# Tuning a nanobody against a Pre-C2HC domain-containing protein

The target was a Pre-C2HC domain-containing protein from the spider Trichonephila clavata, possibly just one domain of it. The site combined an acidic loop and short helix with exposed aromatic side chains and a neighboring strand.

Target sequence: MKQEFDSIPPLSERPLKVVIKGLLASTDINDIKTDLTNQGFPIIKVAQLTQRQSKFPLPLFMVEIRKHVPDAPDIFDLRKCCYLSVTVDWFRKRPGAT

Starting nanobody: QVQLVETGGGLVQTGGSLRLSCKASGRTDSIQVMGWFRQAPGKERDFVAKIYSRDGYTTYADSVKGRFTISRDNASNMVYLLMNNLKPEDTAVYYCAASLGLRLRGKGGDDANYWGQGTQVTVSS

Predicted starting complex, target first:
């Protein structure tokens, strides 16, 4: 099934990529993934953003979510994560990147 | 600075179909999400469906999943609500709504920045 160059593509489109704001920089990404999964979000990946040059960890967490999952809640309506009030924005790409 | 105008309401029999349209005009480039709410007499305004401008991502109220489809035509600044298999419970004034933020669904539509005037949908037996 894998490695067929002309295989039928999955129903997938690119995952939905968002940034969660309002968590502590010390928050464990596994706790974020567990919390969001328990709330019903189809989480693919959680990653902590870092400053571009220093690599210092930021209190910003990128979350990848599978789109088109039946009955999945809307991540943009998320109010709480890991006991804290949060907001959700689109993940922004750097200028000049594809 | 954004105006929303709904059209397409009317009277339809149970099991029928209707398509609502919402034309957005004005400074529409800052709108991040558009959607539909409905209000039956004596009830709060309830969320129906929404669509995000960036990815076309859609979500629906449980009561309309599988029957209603929200879509967008970027060329015309139109958002549509196709309503299939209509029931008397769907009778309401339907409102188009838009938000400059990413939340739309708050209680009664509190997150919305702009509203249309509403269009009546009546589903008869």

The nanobody's CDR2 lay over the target's Asp74, Phe76 and Trp90, while CDR3 extended from those aromatics to the target's Arg79. Numbering is sequential along each chain, with no antibody scheme applied.

All structures were computed, and effects on binding were estimated from those models rather than measured. Each round mutated the reference, meaning the best nanobody so far.

## The aromatic patch and the acidic loop

Round 1 tried L102W in CDR3, where leucine had rested against the target's Phe76, Asp89 and Trp90. The variant was predicted to bind worse. It gave no reliable pose, so crowding by the larger indole was only a plausible explanation.

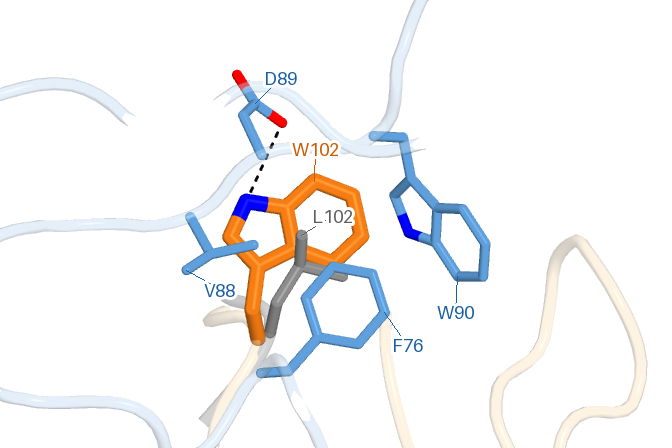
L102W beside the target's Phe76, Asp89 and Trp90, with the old side chain in gray, the new one in orange and target residues in blue. Here and below, any dashes link polar atoms that lie close in one sampled model; the text follows the consensus of the predictions, so the two can differ.

Round 2 made Y52H in CDR2, replacing a tyrosine that hydrogen-bonded to the target's Asp74 and touched Phe76 and Trp90. Predicted binding was about unchanged, and the reference stayed. Histidine can also offer a ring and a hydrogen-bond donor, but the pose was too uncertain to show whether it did.

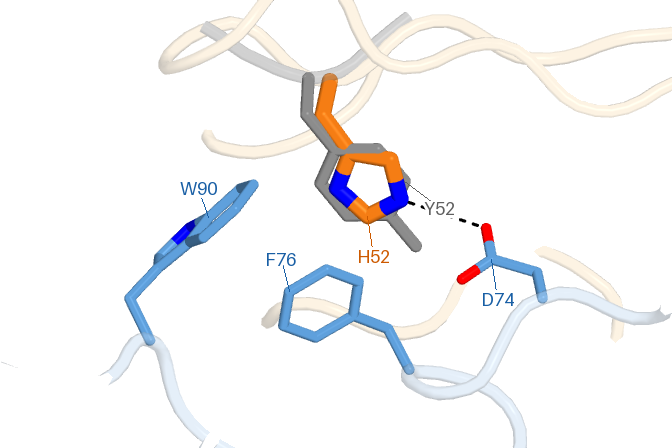
Y52H with the target's Asp74, Phe76 and Trp90.

Round 3 introduced T59Y at a CDR2 threonine that touched only the target's Asp74. This nanobody was predicted to bind more tightly and became the reference. Tyr59 lay against both Pro73 and Asp74 and hydrogen-bonded to the Ala72 backbone, while the nanobody's Arg105 gained contact with Asp77. Aromatic rings sit well against proline, so the extra reach probably mattered.

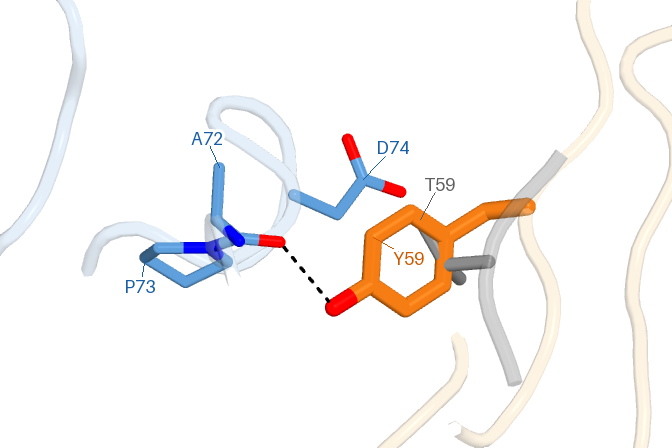
T59Y with the target's Ala72, Pro73 and Asp74.

## Around the short helix and Trp90

In round 4, L104K replaced a CDR3 leucine that only grazed the target's Asp77. The variant was predicted to bind far more weakly, and no dependable pose emerged. Such a marginal contact could not explain the drop; perhaps the leucine helped shape CDR3.

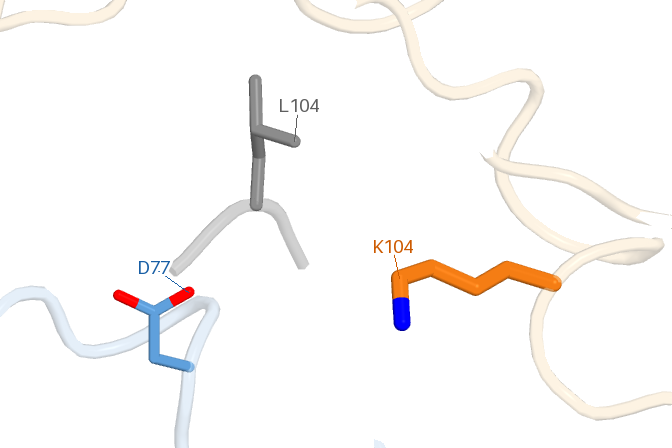
L104K laid onto the reference pose, near the target's Asp77.

Round 5 tested Y52K, removing the ring that met the target's Phe76 and Trp90 and the hydrogen bond to Asp74. The mutation was expected to hurt. The model did not settle on a pose, but a positive charge near the aspartate was apparently no substitute for a ring.

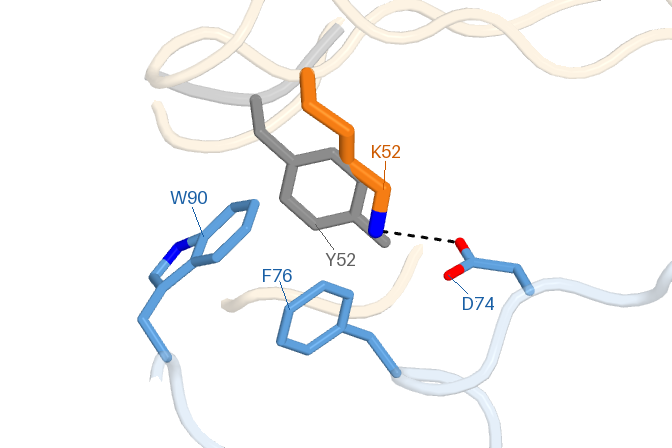
Y52K with the target's Asp74, Phe76 and Trp90.

Round 6 tried R54L in CDR2. The arginine had leaned on the target's Trp90 and hydrogen-bonded to the Phe91 backbone, close to the like-charged Arg92. Predicted binding hardly moved, so the mutation was not kept. Leu54 touched Trp90 and Arg92, and relief from repulsion may have offset the missing hydrogen bond.

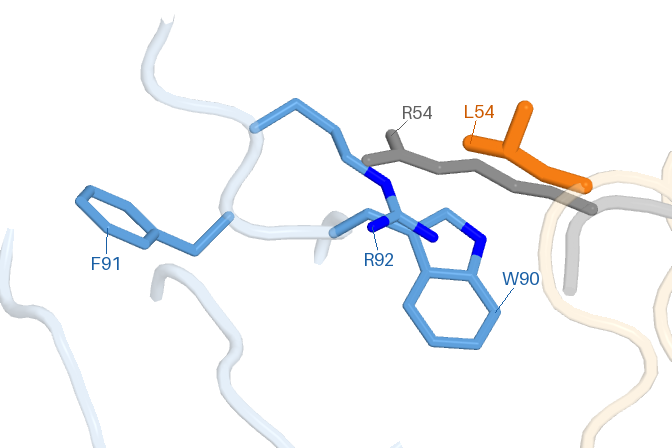
R54L with the target's Trp90, Phe91 and Arg92.

Round 7 replaced the same arginine, with the same contacts, through R54M. This too was predicted to bind about as well as the reference, which stayed. Met54 touched only the target's Trp90, suggesting that a flexible nonpolar chain could do much of arginine's job.

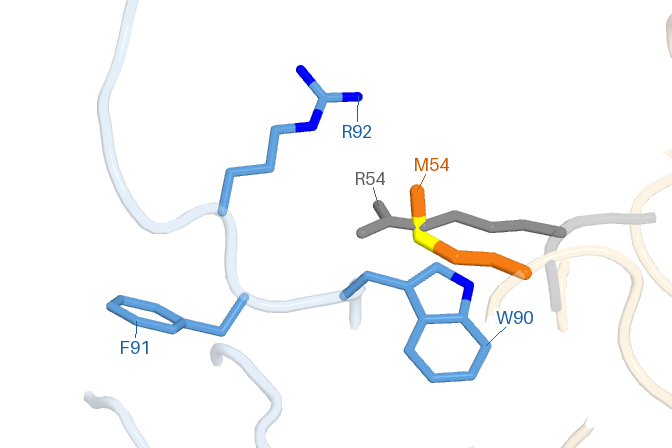
R54M with the target's Trp90, Phe91 and Arg92.

## CDR2 over Asp74 and Phe76

Round 8 returned to Y52H, now with Tyr59 present. Tyr52 had been touching the target's Asp74, Phe76 and Trp90 and hydrogen-bonding to Asp74. The variant was predicted to bind better and became the reference. His52 kept both aromatic contacts, and the nanobody's Tyr57 took over the hydrogen bond, although its Lys50 lost its packing on Asp74 and its salt bridge to Asp77. The contacts did not clearly explain the gain. Since Y52H had been neutral alongside Thr59, its benefit seemed to depend on Tyr59.

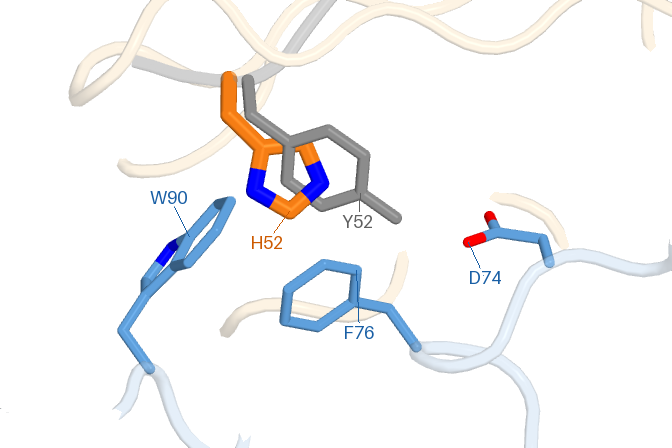
Y52H with the target's Asp74, Phe76 and Trp90.

Round 9 made Y57S, removing a CDR2 tyrosine that touched the target's Leu16, Phe76 and Trp90 and hydrogen-bonded to Asp74. The mutation was expected to help and was carried forward. Ser57 made no lasting target contact, but Lys50 recovered both lost interactions and His52 now hydrogen-bonded to Asp74. In exchange, His52 left Trp90 and Tyr59 lost its bond to the Ala72 backbone. Removing the bulky ring probably let its neighbors settle onto the acidic residues.

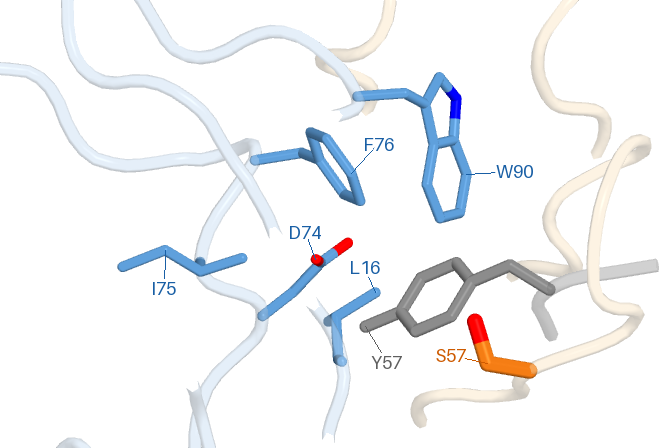
Y57S with the target's Leu16, Asp74, Phe76 and Trp90.

## Across the site, from Pro73 to Trp90

Round 10 retried L104K, with Leu104 now hydrogen-bonding to the target's Asp77 through backbone. Once more, the variant was predicted to bind much worse and lacked a credible pose. Lysine has the same backbone groups, so the likely problem was its charge or the loss of a hydrophobic side chain.

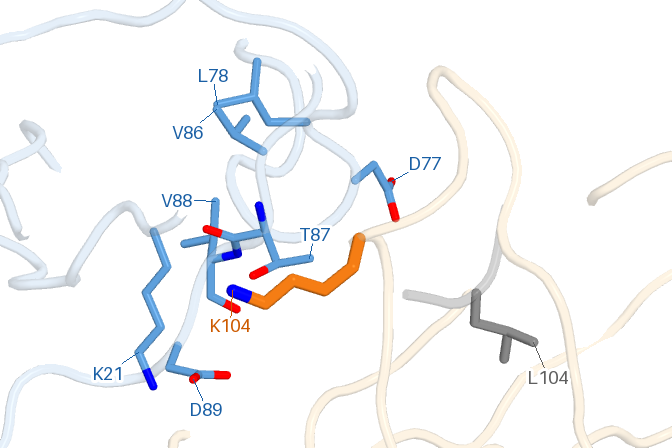
L104K laid onto the reference pose, with target residues including Lys21, Asp77, Leu78 and Val86.

Round 11 tested Y59N, replacing the ring that covered the target's Pro73 and Asp74. It was expected to hurt badly. Asn59 reached only Asp74. The nanobody's Arg105 gained a backbone hydrogen bond with Asp77, while its Asp111 came close to that same negative charge. Losing the proline contact was the simplest explanation.

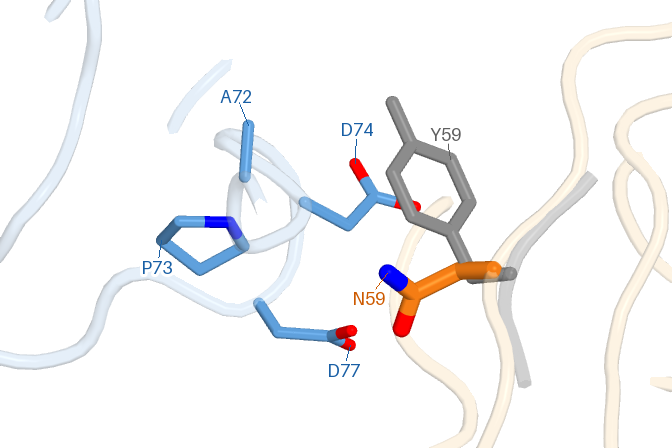
Y59N with the target's Ala72, Pro73, Asp74 and Asp77.

In round 12, R54Y replaced an arginine that still lay on the target's Trp90, near Arg92. The nanobody was predicted to bind far more weakly. Tyr54 also touched Trp90, so the contacts left the loss unexplained, though a rigid ring may have fitted less easily than a flexible chain.

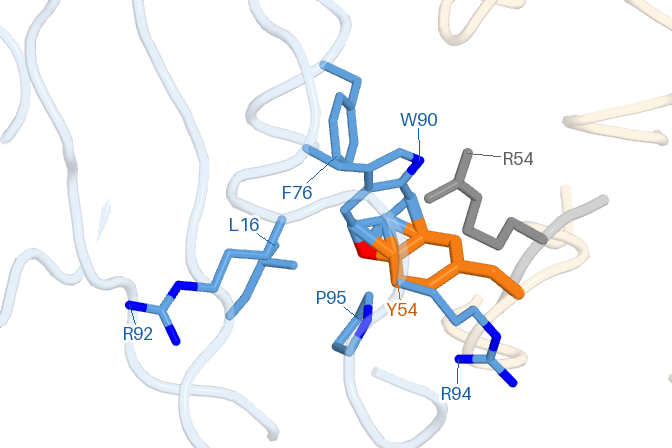
R54Y among target residues including Trp90, Arg92, Arg94 and Pro95.

Round 13 revisited L102W, with leucine still against the target's Phe76, Asp89 and Trp90. This variant was predicted to bind much worse. Trp102 retained those partners and added a hydrogen bond to Asp89, but the nanobody's adjacent Arg103 lost its bond to the Val86 backbone. The larger ring probably nudged CDR3 out of position.

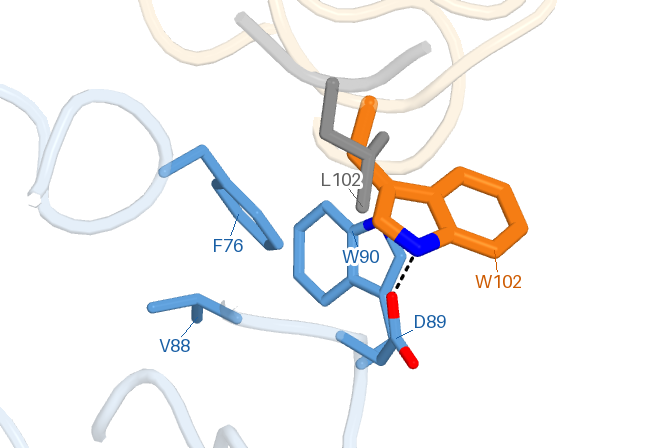
L102W with the target's Phe76, Val88, Asp89 and Trp90.

Round 14 tried L104I at the leucine with the backbone hydrogen bond to the target's Asp77. Predicted binding stayed about level, and the reference was retained. Ile104 had no persistent target contact. Set beside the lysine results, this suggested that hydrophobic character mattered more here than the bond.

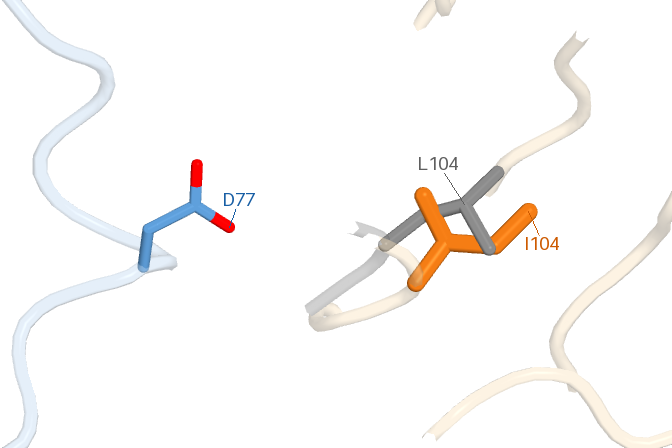
L104I near the target's Asp77.

## The Pro73 loop

Round 15 put Y59I in place of the tyrosine lying on the target's Pro73 and Asp74. The variant was predicted to bind far worse. Ile59 touched only Asp74, so hydrophobicity without the ring's reach seemed insufficient.

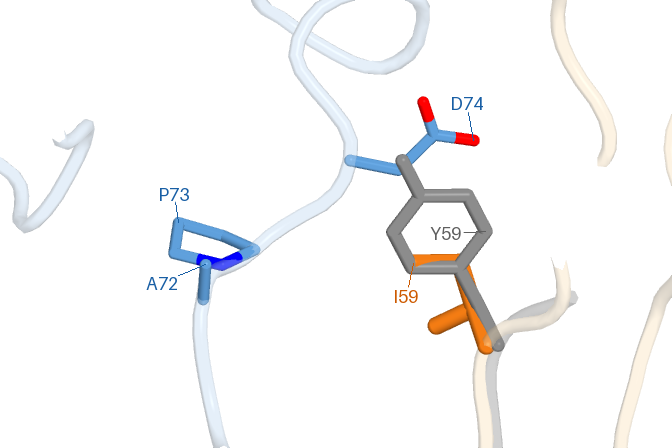
Y59I with the target's Ala72, Pro73 and Asp74.

Round 16, Y59T, swapped that same tyrosine over Pro73 and Asp74 for the original threonine. The reversion was expected to hurt severely. Thr59 met only the target's Asp74, and His52 lost its packing against that residue. All three smaller replacements had missed Pro73, supporting the idea that the tyrosine anchored this end of CDR2.

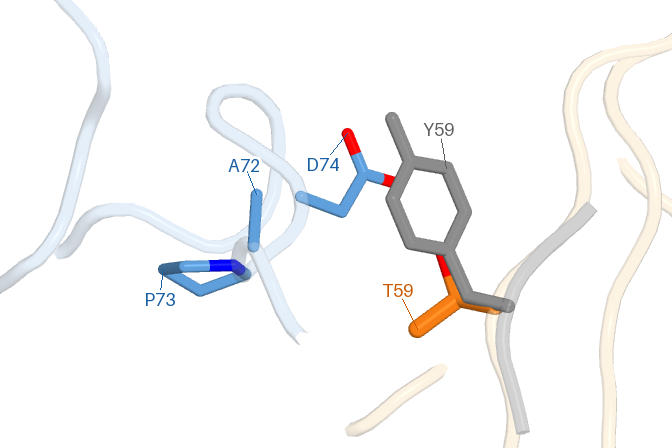
Y59T with the target's Ala72, Pro73 and Asp74.

## The Trp90 edge and the charge pairs

Round 17 made R54I at the arginine beside the target's Trp90 and Arg92. The nanobody was predicted to bind more weakly. Ile54 still touched Trp90, and the contacts offered no clear cause. Branching near the backbone may have suited the loop poorly, although the tolerated leucine and methionine had been tested on an earlier reference.

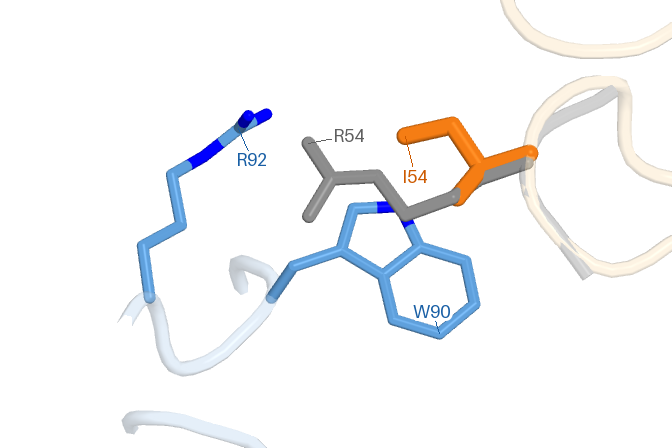
R54I with the target's Trp90 and Arg92.

Round 18 tested D55E in CDR2, where aspartate formed a salt bridge with the target's Lys67 and touched Trp90. The variant was predicted to bind worse. Glu55 preserved both interactions, so any cost presumably came from the geometry or flexibility of the longer chain.

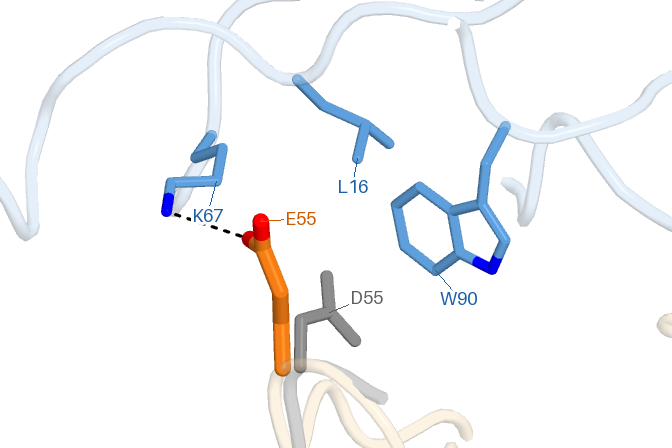
D55E with the target's Leu16, Lys67 and Trp90.

Round 19 introduced K50N at the CDR2 lysine that lay against the target's Asp74 and formed salt bridges with Asp74 and Asp77. It was expected to hurt greatly. No trustworthy pose resulted, but a short, neutral asparagine could hardly have replaced those charge pairs.

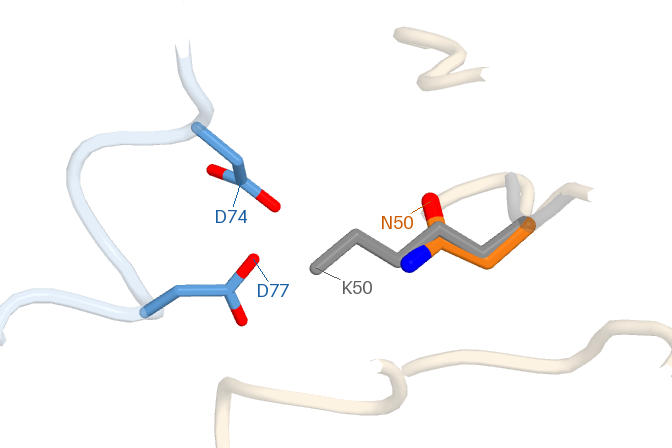
K50N laid onto the reference pose, with the target's Asp74 and Asp77.

## What the target favored

The best design was the round 9 nanobody, carrying T59Y, Y52H and Y57S. It was predicted to bind far better than the start, with moderate confidence in the modelled interface.

Final nanobody: QVQLVETGGGLVQTGGSLRLSCKASGRTDSIQVMGWFRQAPGKERDFVAKIHSRDGSTYYADSVKGRFTISRDNASNMVYLLMNNLKPEDTAVYYCAASLGLRLRGKGGDDANYWGQGTQVTVSS

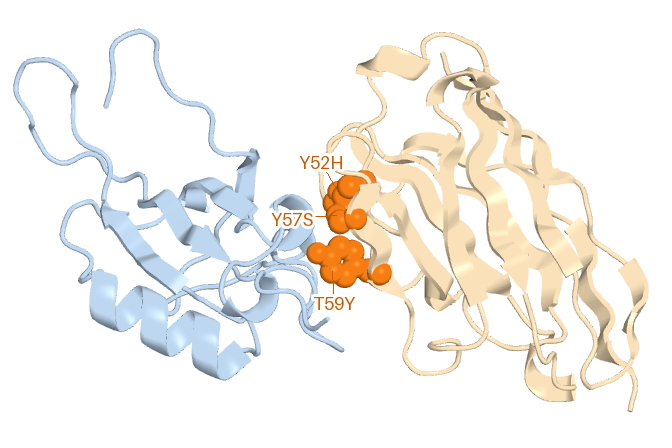
The final complex, with the target in pale blue, the nanobody in pale orange and the side chains that differ from the start as orange spheres.

The predictions favored a CDR2 organized around the target's Asp74: lysine at 50 to pair with Asp74 and Asp77, tyrosine at 59 to reach Pro73, and, alongside that tyrosine, histidine at 52 against Asp74 and Phe76. With those in place, a small serine at 57 was preferred to a tyrosine with more direct contacts. Near the target's Trp90, they favored aspartate at 55, paired with Lys67, and arginine at 54, where leucine and methionine had earlier been tolerated.

In CDR3, the models preferred leucine at 102 against the target's aromatics and leucine or isoleucine at 104. The nanobody's Arg103 bonded to the Leu78 and Val86 backbones, its Arg105 touched Asp77, its Asp111 paired with Arg79, and its framework Lys65 paired with Asp71, but none of these was mutated, so their importance remained untested.

The predictions argued against removing the charge at 50, shrinking 59, lengthening 55, or placing tryptophan at 102, tyrosine or isoleucine at 54, or lysine at 52 or 104, even with a target aspartate nearby.